The surface covered by this binder lies toward the C-terminal end of its target, where short helices and the loops beside them present a hydrophobic patch edged with polar and charged side chains. The target is a Bacillota protein annotated as containing the C-terminal domain of an IS21-like transposase, and the sequence used may be just one domain of it. The binder is an 84-residue minibinder. All structures here were computer models, and all binding outcomes were predictions drawn from them, not measurements.

Target sequence: MYQKEVAALDSIPKYRFDTSKTAIARVDDFSTVRYEKNNYSVPARYLRKDVTVKGYANNINILHQGTVIASYSRQYGSGYTQYRLEHYIDLIERKPRSVHNARPVKETLTEEILEWGRQLPGGNKEMVKLLRLCIDYGEERILSIKHQIPIHIIPSVDM

Starting binder: GKTLKEFAKELGFEEFKKAIKKAGFGLKEGDEDEDEEDEEIKKIYKKFKKFLKKLMKESEDEQEYTKDELKLLINNFILQLQNQ

Predicted structure:
Amino acid sequence: MYQKEVAALDSIPKYRFDTSKTAIARVDDFSTVRYEKNNYSVPARYLRKDVTVKGYANNINILHQGTVIASYSRQYGSGYTQYRLEHYIDLIERKPRSVHNARPVKETLTEEILEWGRQLPGGNKEMVKLLRLCIDYGEERILSIKHQIPIHIIPSVDM
Amino acid sequence: GKTLKEFAKELGFEEFKKAIKKAGFGLKEGDEDEDEEDEEIKKIYKKFKKFLKKLMKESEDEQEYTKDELKLLINNFILQLQNQ
Repeated sequence: MYQKEVAALDSIPKYRFDTSKTAIARVDDFSTVRYEKNNYSVPARYLRKDVTVKGYANNINILHQGTVIASYSRQYGSGYTQYRLEHYIDLIERKPRSVHNARPVKETLTEEILEWGRQLPGGNKEMVKLLRLCIDYGEERILSIKHQIPIHIIPSVDM
Repeated sequence: GKTLKEFAKELGFEEFKKAIKKAGFGLKEGDEDEDEEDEEIKKIYKKFKKFLKKLMKESEDEQEYTKDELKLLINNFILQLQNQ
């Protein structure tokens, strides 16, 4: 009897109830939402708006009006914040004095990039451009530009 | 994108001048003699072309760079020149 019931169950639909936990969250002043004791950034254009967070076993989707606006791998535990630098870059561009010390910048980039950006001519606005390049192409590719200039091949002032 | 070889061949003085002025080189408060600034920038441009030639001798790749990456290369060159 039990084995025949198991055999009959082989024909049931393969889908299950959506196992996501869905919550409405408000984007805070740091452009993050809280979900199950952890924080996740979203694009800054959603500041102070309500969004939907769908938590699955391995990932979290954050939606605004039916559109996914951010996705993350699920972080278990509590007190973590996950940042994406691309969520903040437009906000930073409007207030470039914060570019060196903003937590999303410090949490997402290597110290080598951050130090190099502090040294480049052009000040805070040029640092923001460096950050956009890192968003678009990745840190490794952008650092290769720095490393292609060994000091011994830069011509001295002559004549 | 462009290789360093293509960039070196195609980079003219006016494009170089525009790129370094956008990075803040030569930013002036008030009226400045542009001819004197142009002569200084021209000296740096010649140094940059010489640098590119040396860099190509030491590089073996045909990597292509975007316009923004090439601007970053210019800005890093200026940084290194100022640090000499």

At the start, the binder's fourth helix lay across the target's Trp116, Leu120, Leu130, Leu133, Ile145 and Ile149. Its third helix met the target loop around Ile153, and its second reached Gly122 and Glu126. Throughout, residues numbered above 100 belong to the target, and the rest to the binder. A script chose the edits, and each design was built from and compared with the best so far, called the reference.

The first design, A23S in helix 2, was predicted to strengthen binding. Alanine had made a backbone-to-backbone hydrogen bond with the target's Gly122 and rested against Glu126. Serine kept the bond but gave up the Glu126 contact, and elsewhere the binder's Glu58 lost its hydrogen bond to His152. A small polar residue is plausible at this edge of the site, but the contacts do not explain the gain. This design became the reference.

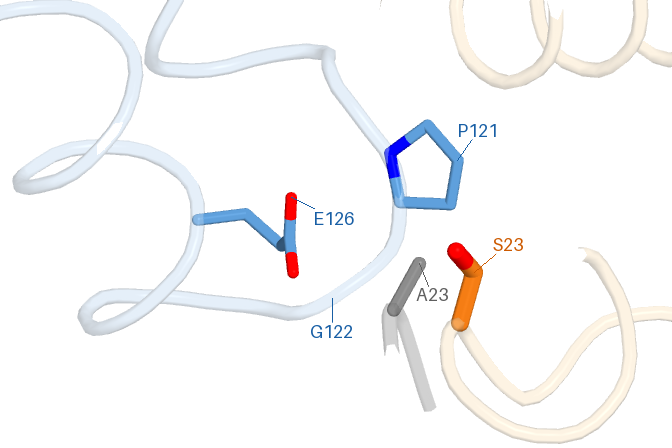
A23S beside the target's Pro121, Gly122 and Glu126, with the old side chain in gray, the new one in orange and target residues in blue. Throughout, dashed lines are the polar contacts of just the one model drawn; a bond that most other predictions lack is treated as absent in the text.

L79D, in helix 4, was predicted to be severely damaging. Leucine had leaned against the target's Gln119 and Leu120, and with aspartate in its place the complex could not be modeled reliably. The likely problem was replacing a hydrophobic contact with a charge that is costly to shield from water.

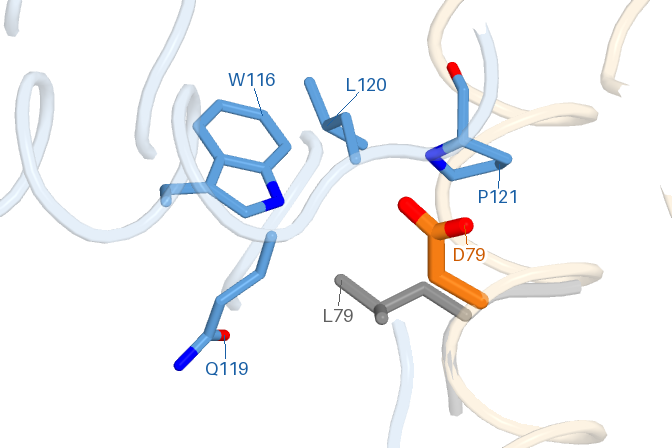
L79D, overlaid on the reference pose, with the target's Trp116, Gln119, Leu120 and Pro121.

Combining S23N, E69S and L72V was predicted to weaken binding sharply, and the binder's position became uncertain. In the reference, Glu69 formed a salt bridge with the target's Arg141, while Leu72 nestled among Trp116, Leu120, Leu130, Leu133 and Ile145. Serine cannot supply that charge, and valine has less reach into a pocket. Either loss could have mattered, as could the larger side chain at 23.

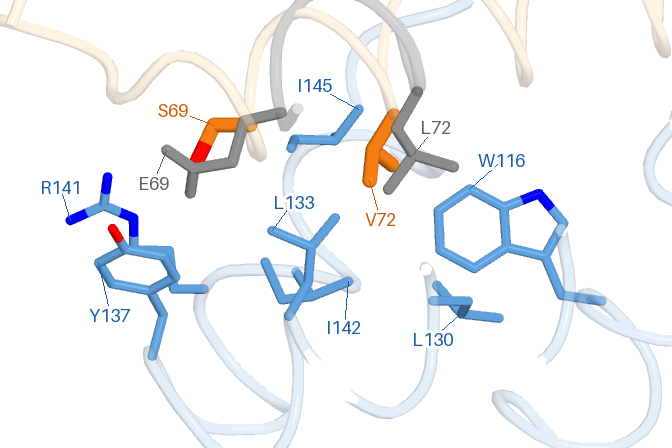
L72V and E69S, overlaid on the reference pose, among target residues including Trp116, Leu130, Arg141 and Ile145.

For L11F, F51I and E58D together, the prediction was weaker binding. Isoleucine at 51, in helix 3, touched the target's Ile149 as phenylalanine had, and positions 11 and 58 had no lasting hold on the target before or after. Elsewhere, the binder's Asn76 gained a hydrogen bond to the Lys146 backbone, but Ser23 lost its bond to Gly122 and Gln80 left Ile149. The cost may have come from a small shift in how the binder sat.

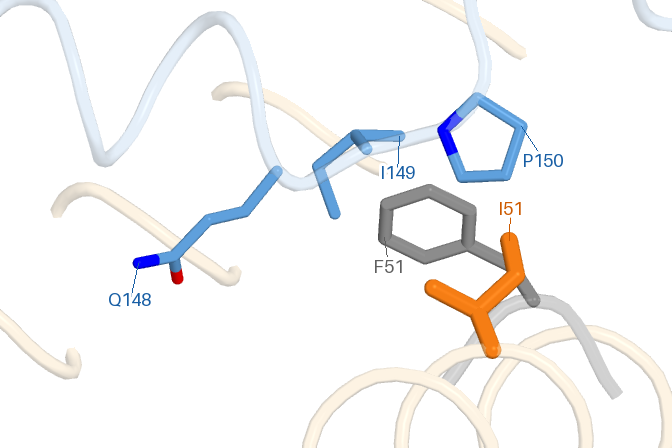
F51I near the target's Gln148, Ile149 and Pro150.

On its own, Q80P was predicted to do heavy damage to binding. Glutamine had lain against the target's Ile149, and the proline variant found no dependable placement. Proline lacks the backbone NH that a helix uses for hydrogen bonding, so it may have distorted the end of helix 4 as well as removing a contact.

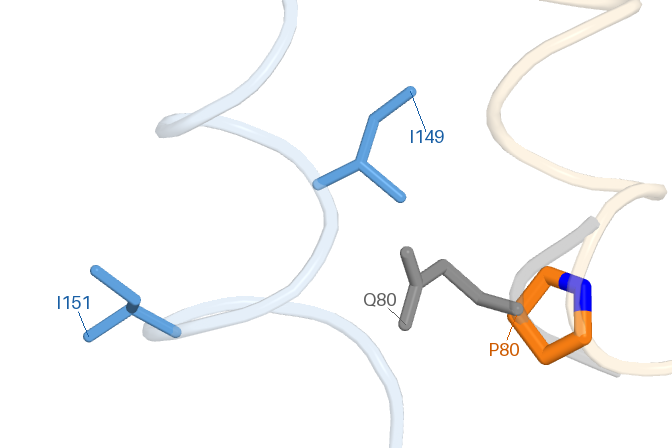
Q80P with the target's Ile149 and Ile151.

F51N was predicted to be tolerated, leaving binding about where it was. Phenylalanine had pressed against the target's Ile149, whereas asparagine only grazed the stretch from Ile149 to His152. The binder's Phe48 and Leu55 took up contact with Ile149 as Asn76 and Gln80 lost it, and Asn76 bonded to the Lys146 backbone. Neighbors apparently could cover for the missing ring. The reference stayed unchanged.

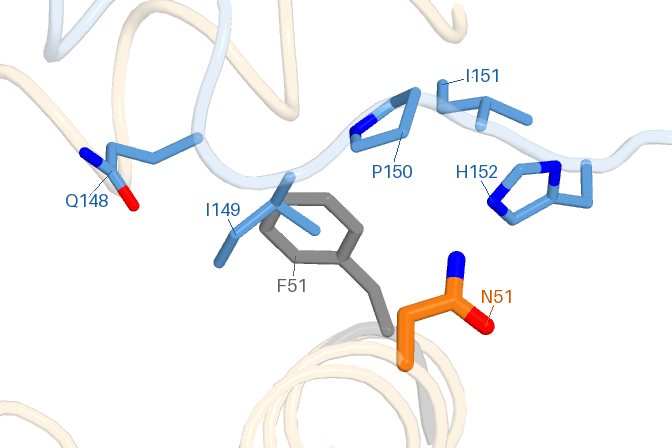
F51N alongside the target loop, with Gln148 through His152 drawn.

The pair F51L and L55I, both in helix 3, was predicted to be advantageous. Leu51 kept the contact with the target's Ile149 and added Ile153, while Ile55 stayed against Gln148 as leucine had. Asn76 again bonded to the Lys146 backbone, though that had also happened in designs that did not improve. A flexible aliphatic side chain may have fitted the target's isoleucines better than a flat ring, but the edits were not tested separately. Both were carried forward.

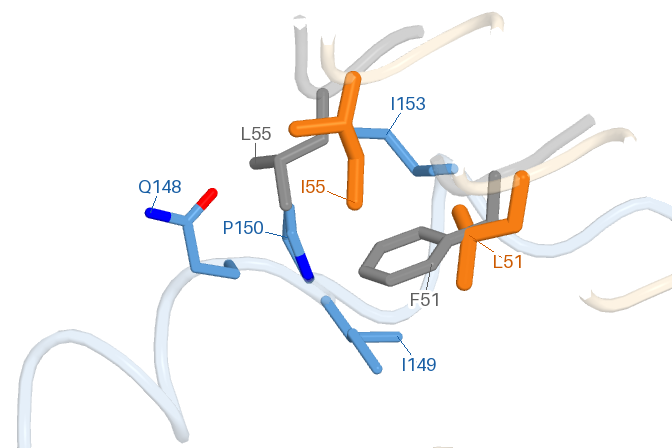
F51L and L55I with the target's Gln148, Ile149, Pro150 and Ile153.

With N75S and N76M in helix 4, predicted binding fell steeply, and no trustworthy complex emerged. Asn75 had touched the target's Pro121 and hydrogen-bonded to Glu126. Asn76 had sat against Trp116, hydrogen-bonding to it and to the Lys146 backbone. Serine is shorter than asparagine, and methionine cannot stand in for an amide that both donates and accepts hydrogen bonds, so the pair probably stripped polar anchors from the middle of the helix.

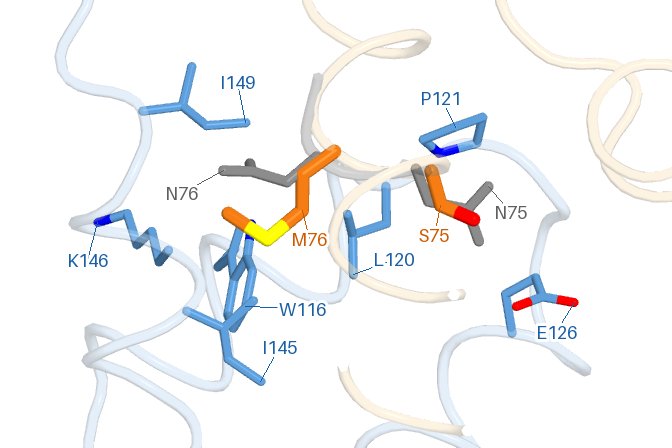
N76M and N75S, overlaid on the reference pose, with target residues including Trp116, Pro121, Glu126 and Lys146.

K50R with L79I was predicted to weaken binding. Lys50, in helix 3, had touched the target's Pro155, and arginine instead made a salt bridge to Asp158 and a hydrogen bond to the backbone of Met159. Ile79 kept leucine's contacts with Gln119 and Leu120 and added Pro121. These added contacts do not account for the decline. Perhaps bonds to the very end of the target chain were worth little, or a β-branched residue suited helix 4 less well.

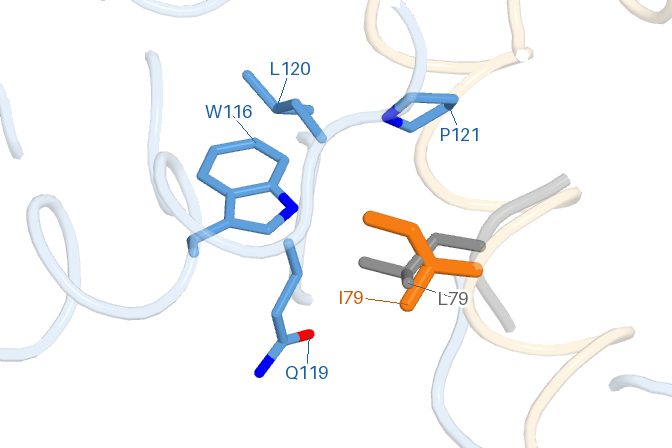
L79I with the target's Trp116, Gln119, Leu120 and Pro121.

A design carrying F48Y, S59N and Q63I was predicted to bind far more weakly. Position 48 stayed clear of the target. In the loop before helix 4, Asn59 gained a hydrogen bond to the target's Gln148, while Ile63 dropped the contact that glutamine had made with Arg141. The binder's Gln80 also slipped off Ile149. The loop edits may have unsettled this edge, although such modest contact changes hardly explain so large a fall.

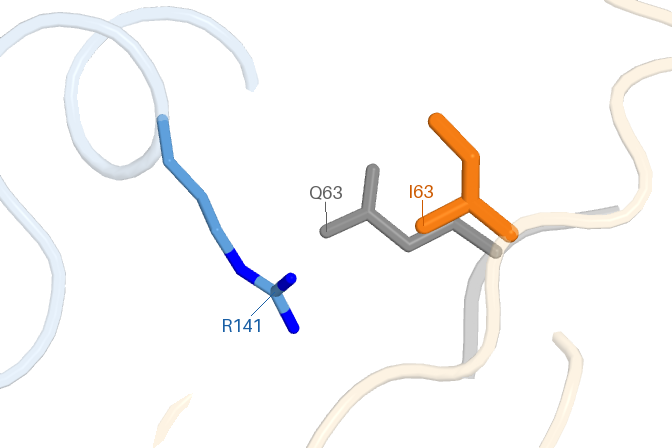
Q63I and the target's Arg141.

L4T and N75G together were predicted to be very damaging, and the model could not settle on a binding position. Leu4, in helix 1, had only brushed the target's Gln148, though it may have helped hold the binder's fold together. Glycine at 75 removed the side chain that met Pro121 and bonded to Glu126, and glycine also tends to loosen helices. That made it the likelier cause, without ruling out L4T.

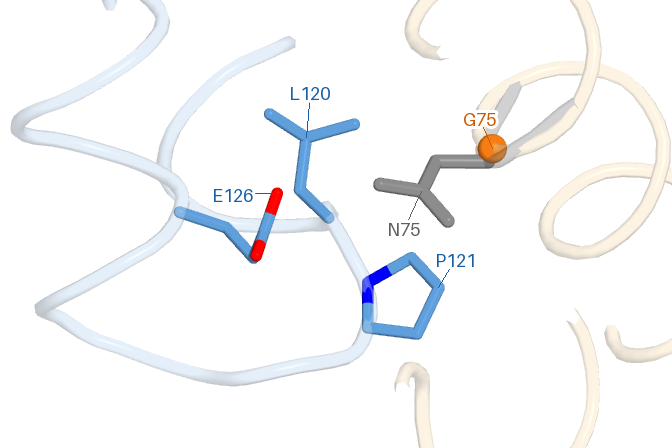
N75G with the target's Leu120, Pro121 and Glu126.

Predicted binding was much weaker with N76L, L79T and Q80L, all in helix 4. Leucine resembles asparagine in size but cannot make its hydrogen bonds to the target's Trp116 and Lys146 backbone. Threonine offers less hydrophobic surface to Gln119 and Leu120, and Q80L altered the side chain next to Ile149. With no reliable complex to inspect, the blame could not be divided.

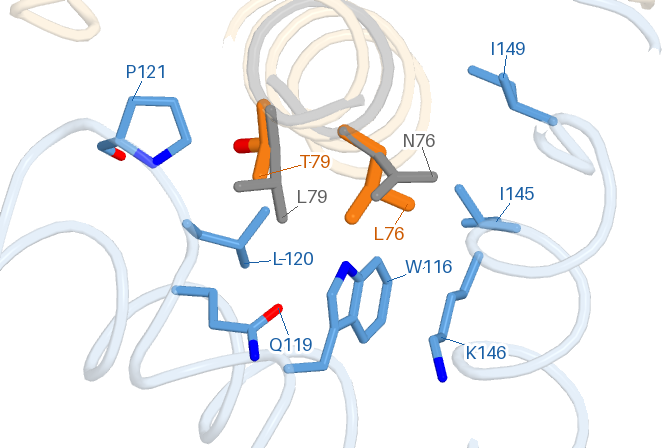
N76L and L79T, overlaid on the reference pose, with target residues including Trp116, Gln119, Leu120 and Lys146.

E69R, N76M and Q80M, also in helix 4, were predicted to weaken binding drastically, leaving the binder's placement in doubt. Glu69 had paired with the target's Arg141 and lain against Leu133, Ile142 and Ile145, so arginine would bring like charges together. The methionines removed the amides that had sat beside Trp116 and Ile149. Charge repulsion and lost hydrogen bonds were both plausible causes.

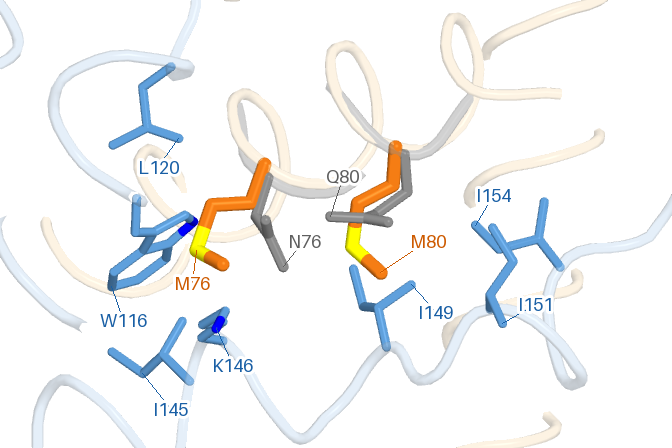
N76M and Q80M, overlaid on the reference pose, with target residues including Trp116, Lys146, Ile149 and Ile154.

The combination Q63V, E64Q and E69D was predicted to be highly damaging, and it gave no credible bound arrangement. All the original residues had engaged the target's Arg141: Gln63 by lying against it, Glu64 through a backbone hydrogen bond, and Glu69 through the salt bridge. Aspartate keeps the charge but is a carbon shorter, so it may have lacked glutamate's reach and hydrophobic contact. The loop edits could also have contributed.

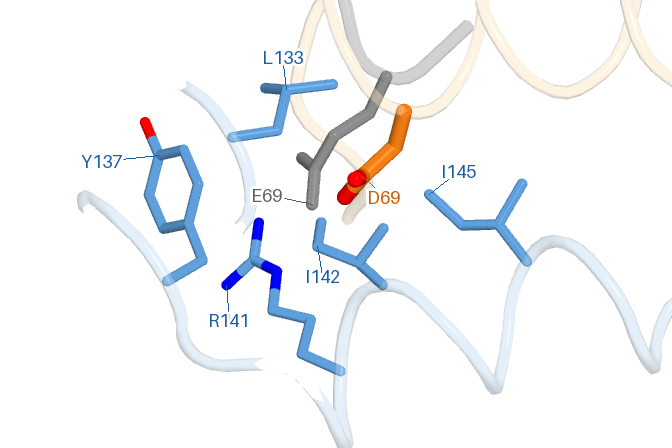
E69D, overlaid on the reference pose, with the target's Leu133, Tyr137, Arg141, Ile142 and Ile145.

G26K, Q63F and I74L were predicted to leave binding essentially unchanged. Positions 26 and 74 did not engage the target in either form. Phe63 lay against the target's Arg141 as glutamine had, a reasonable arrangement for an aromatic ring and an arginine, while the binder's Glu64 lost its backbone bond to that residue. Glutamine at 63 thus appeared replaceable, but the edits were not kept.

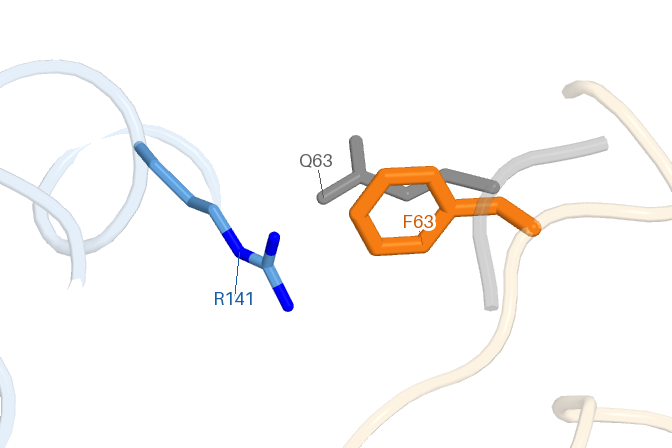
Q63F beside the target's Arg141.

Stronger binding was predicted for D35E, F48Y and L52F, all in helix 3. None of the original residues had held contact with the target. Glu35 remained apart from it, while Tyr48 just reached Ile154 and Phe52 just reached Ile149. Elsewhere, the binder's Lys22 settled against Pro121 and Gly122, and Leu4 against Gln148, while Leu51 left Ile149, Ile55 left Gln148 and Asp68 left Leu133. The benefit may have come from reseating the helices. F48Y had also appeared in a much poorer design, so it could not be credited alone. This design became the reference.

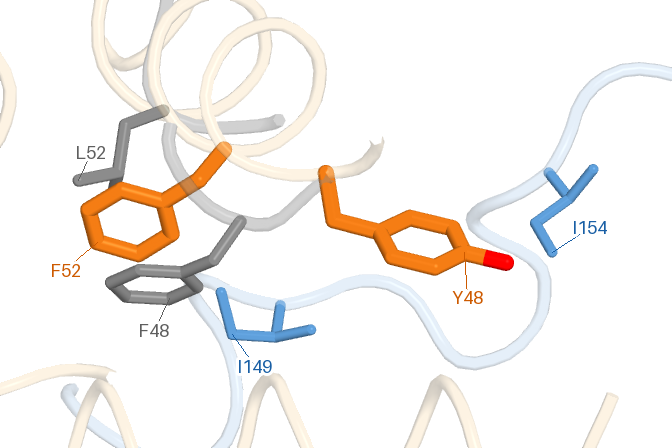
F48Y and L52F, with the earlier binder overlaid on the new pose, near the target's Ile149 and Ile154.

K22L, L73F and F77W were predicted to cost a great deal of binding strength. In helix 2, Leu22 still touched the target's Pro121, Gly122 and Glu126, but lysine's salt bridge to Glu126 was gone, as was its unfavorable closeness to Lys129. In helix 4, Phe73 added Gln148 to its contacts with Ile145 and Ile149, and Trp77 stayed on Ile149 and Ile153. The binder's loop lost its hydrogen bonds from Ser59 and Asp61 to Gln148 and from Gln63 to Arg141. The missing charge, the extra bulk or both may have shifted the binder.

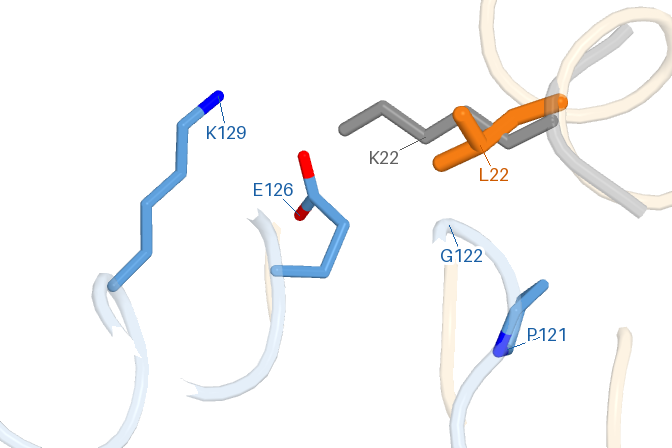
K22L with the target's Pro121, Gly122, Glu126 and Lys129.

K22Y with Y48M was predicted to weaken binding greatly. Tyr22 merely skimmed the target's Glu126 and Lys129, giving up the salt bridge, and Met48 lost the light contact with Ile154. The binder's Ile78 gained contact with Pro121, but the same loop hydrogen bonds disappeared. Since both designs lacking Lys22 fared poorly, its pairing with Glu126 probably mattered, although neither changed it alone.

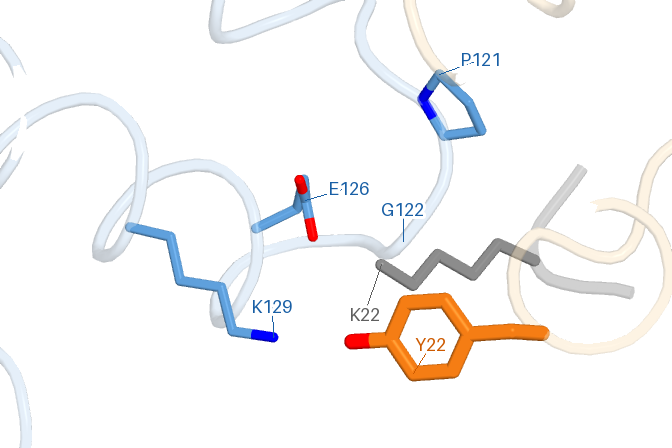
K22Y with the target's Pro121, Gly122, Glu126 and Lys129.

The best design overall carried A23S, D35E, F48Y, F51L, L52F and L55I. It was predicted to bind far more strongly than the starting binder, and its interface was modeled with confidence.

Final binder: GKTLKEFAKELGFEEFKKAIKKSGFGLKEGDEDEEEEDEEIKKIYKKYKKLFKKIMKESEDEQEYTKDELKLLINNFILQLQNQ

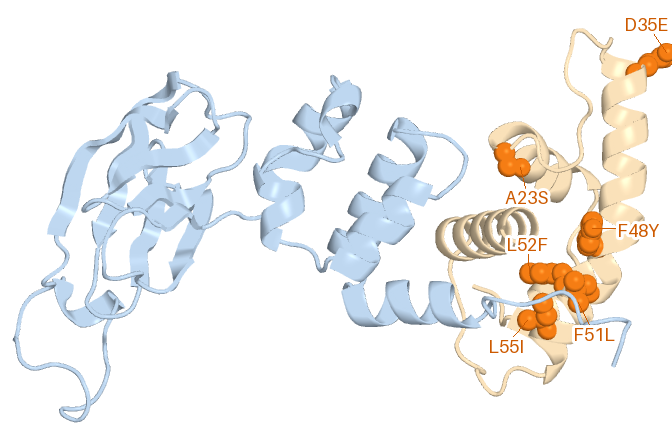
The final complex, with the target in pale blue, the binder in pale orange and the side chains that differ from the start as orange spheres.

For this target, the predictions favor a binder that keeps the contact face of helix 4 intact. That means leucine at 72 in the hydrophobic pocket around the target's Trp116, leucine at 79 against Gln119 and Leu120, and Leu73 and Phe77 beside Ile149. Polar residues accompany them: glutamate at 69 for the target's Arg141, asparagine at 75 for Glu126, and asparagine at 76 for Trp116 and the Lys146 backbone. Around the edges, the favored design has lysine at 22 facing Glu126, serine at 23, and a loop that hydrogen-bonds to Gln148 and Arg141. Helix 3 offers more room for change, with Leu51 and Ile55 near the target's Ile153 and aromatic residues at 48 and 52.

The clearest things to avoid, each tested alone, are aspartate at 79 and proline at 80. Evidence from combined edits also argues against shortening or reversing the charged side chain at 69, shrinking 72 or 75, making 76 hydrophobic, enlarging 73 and 77, or removing the positive charge at 22.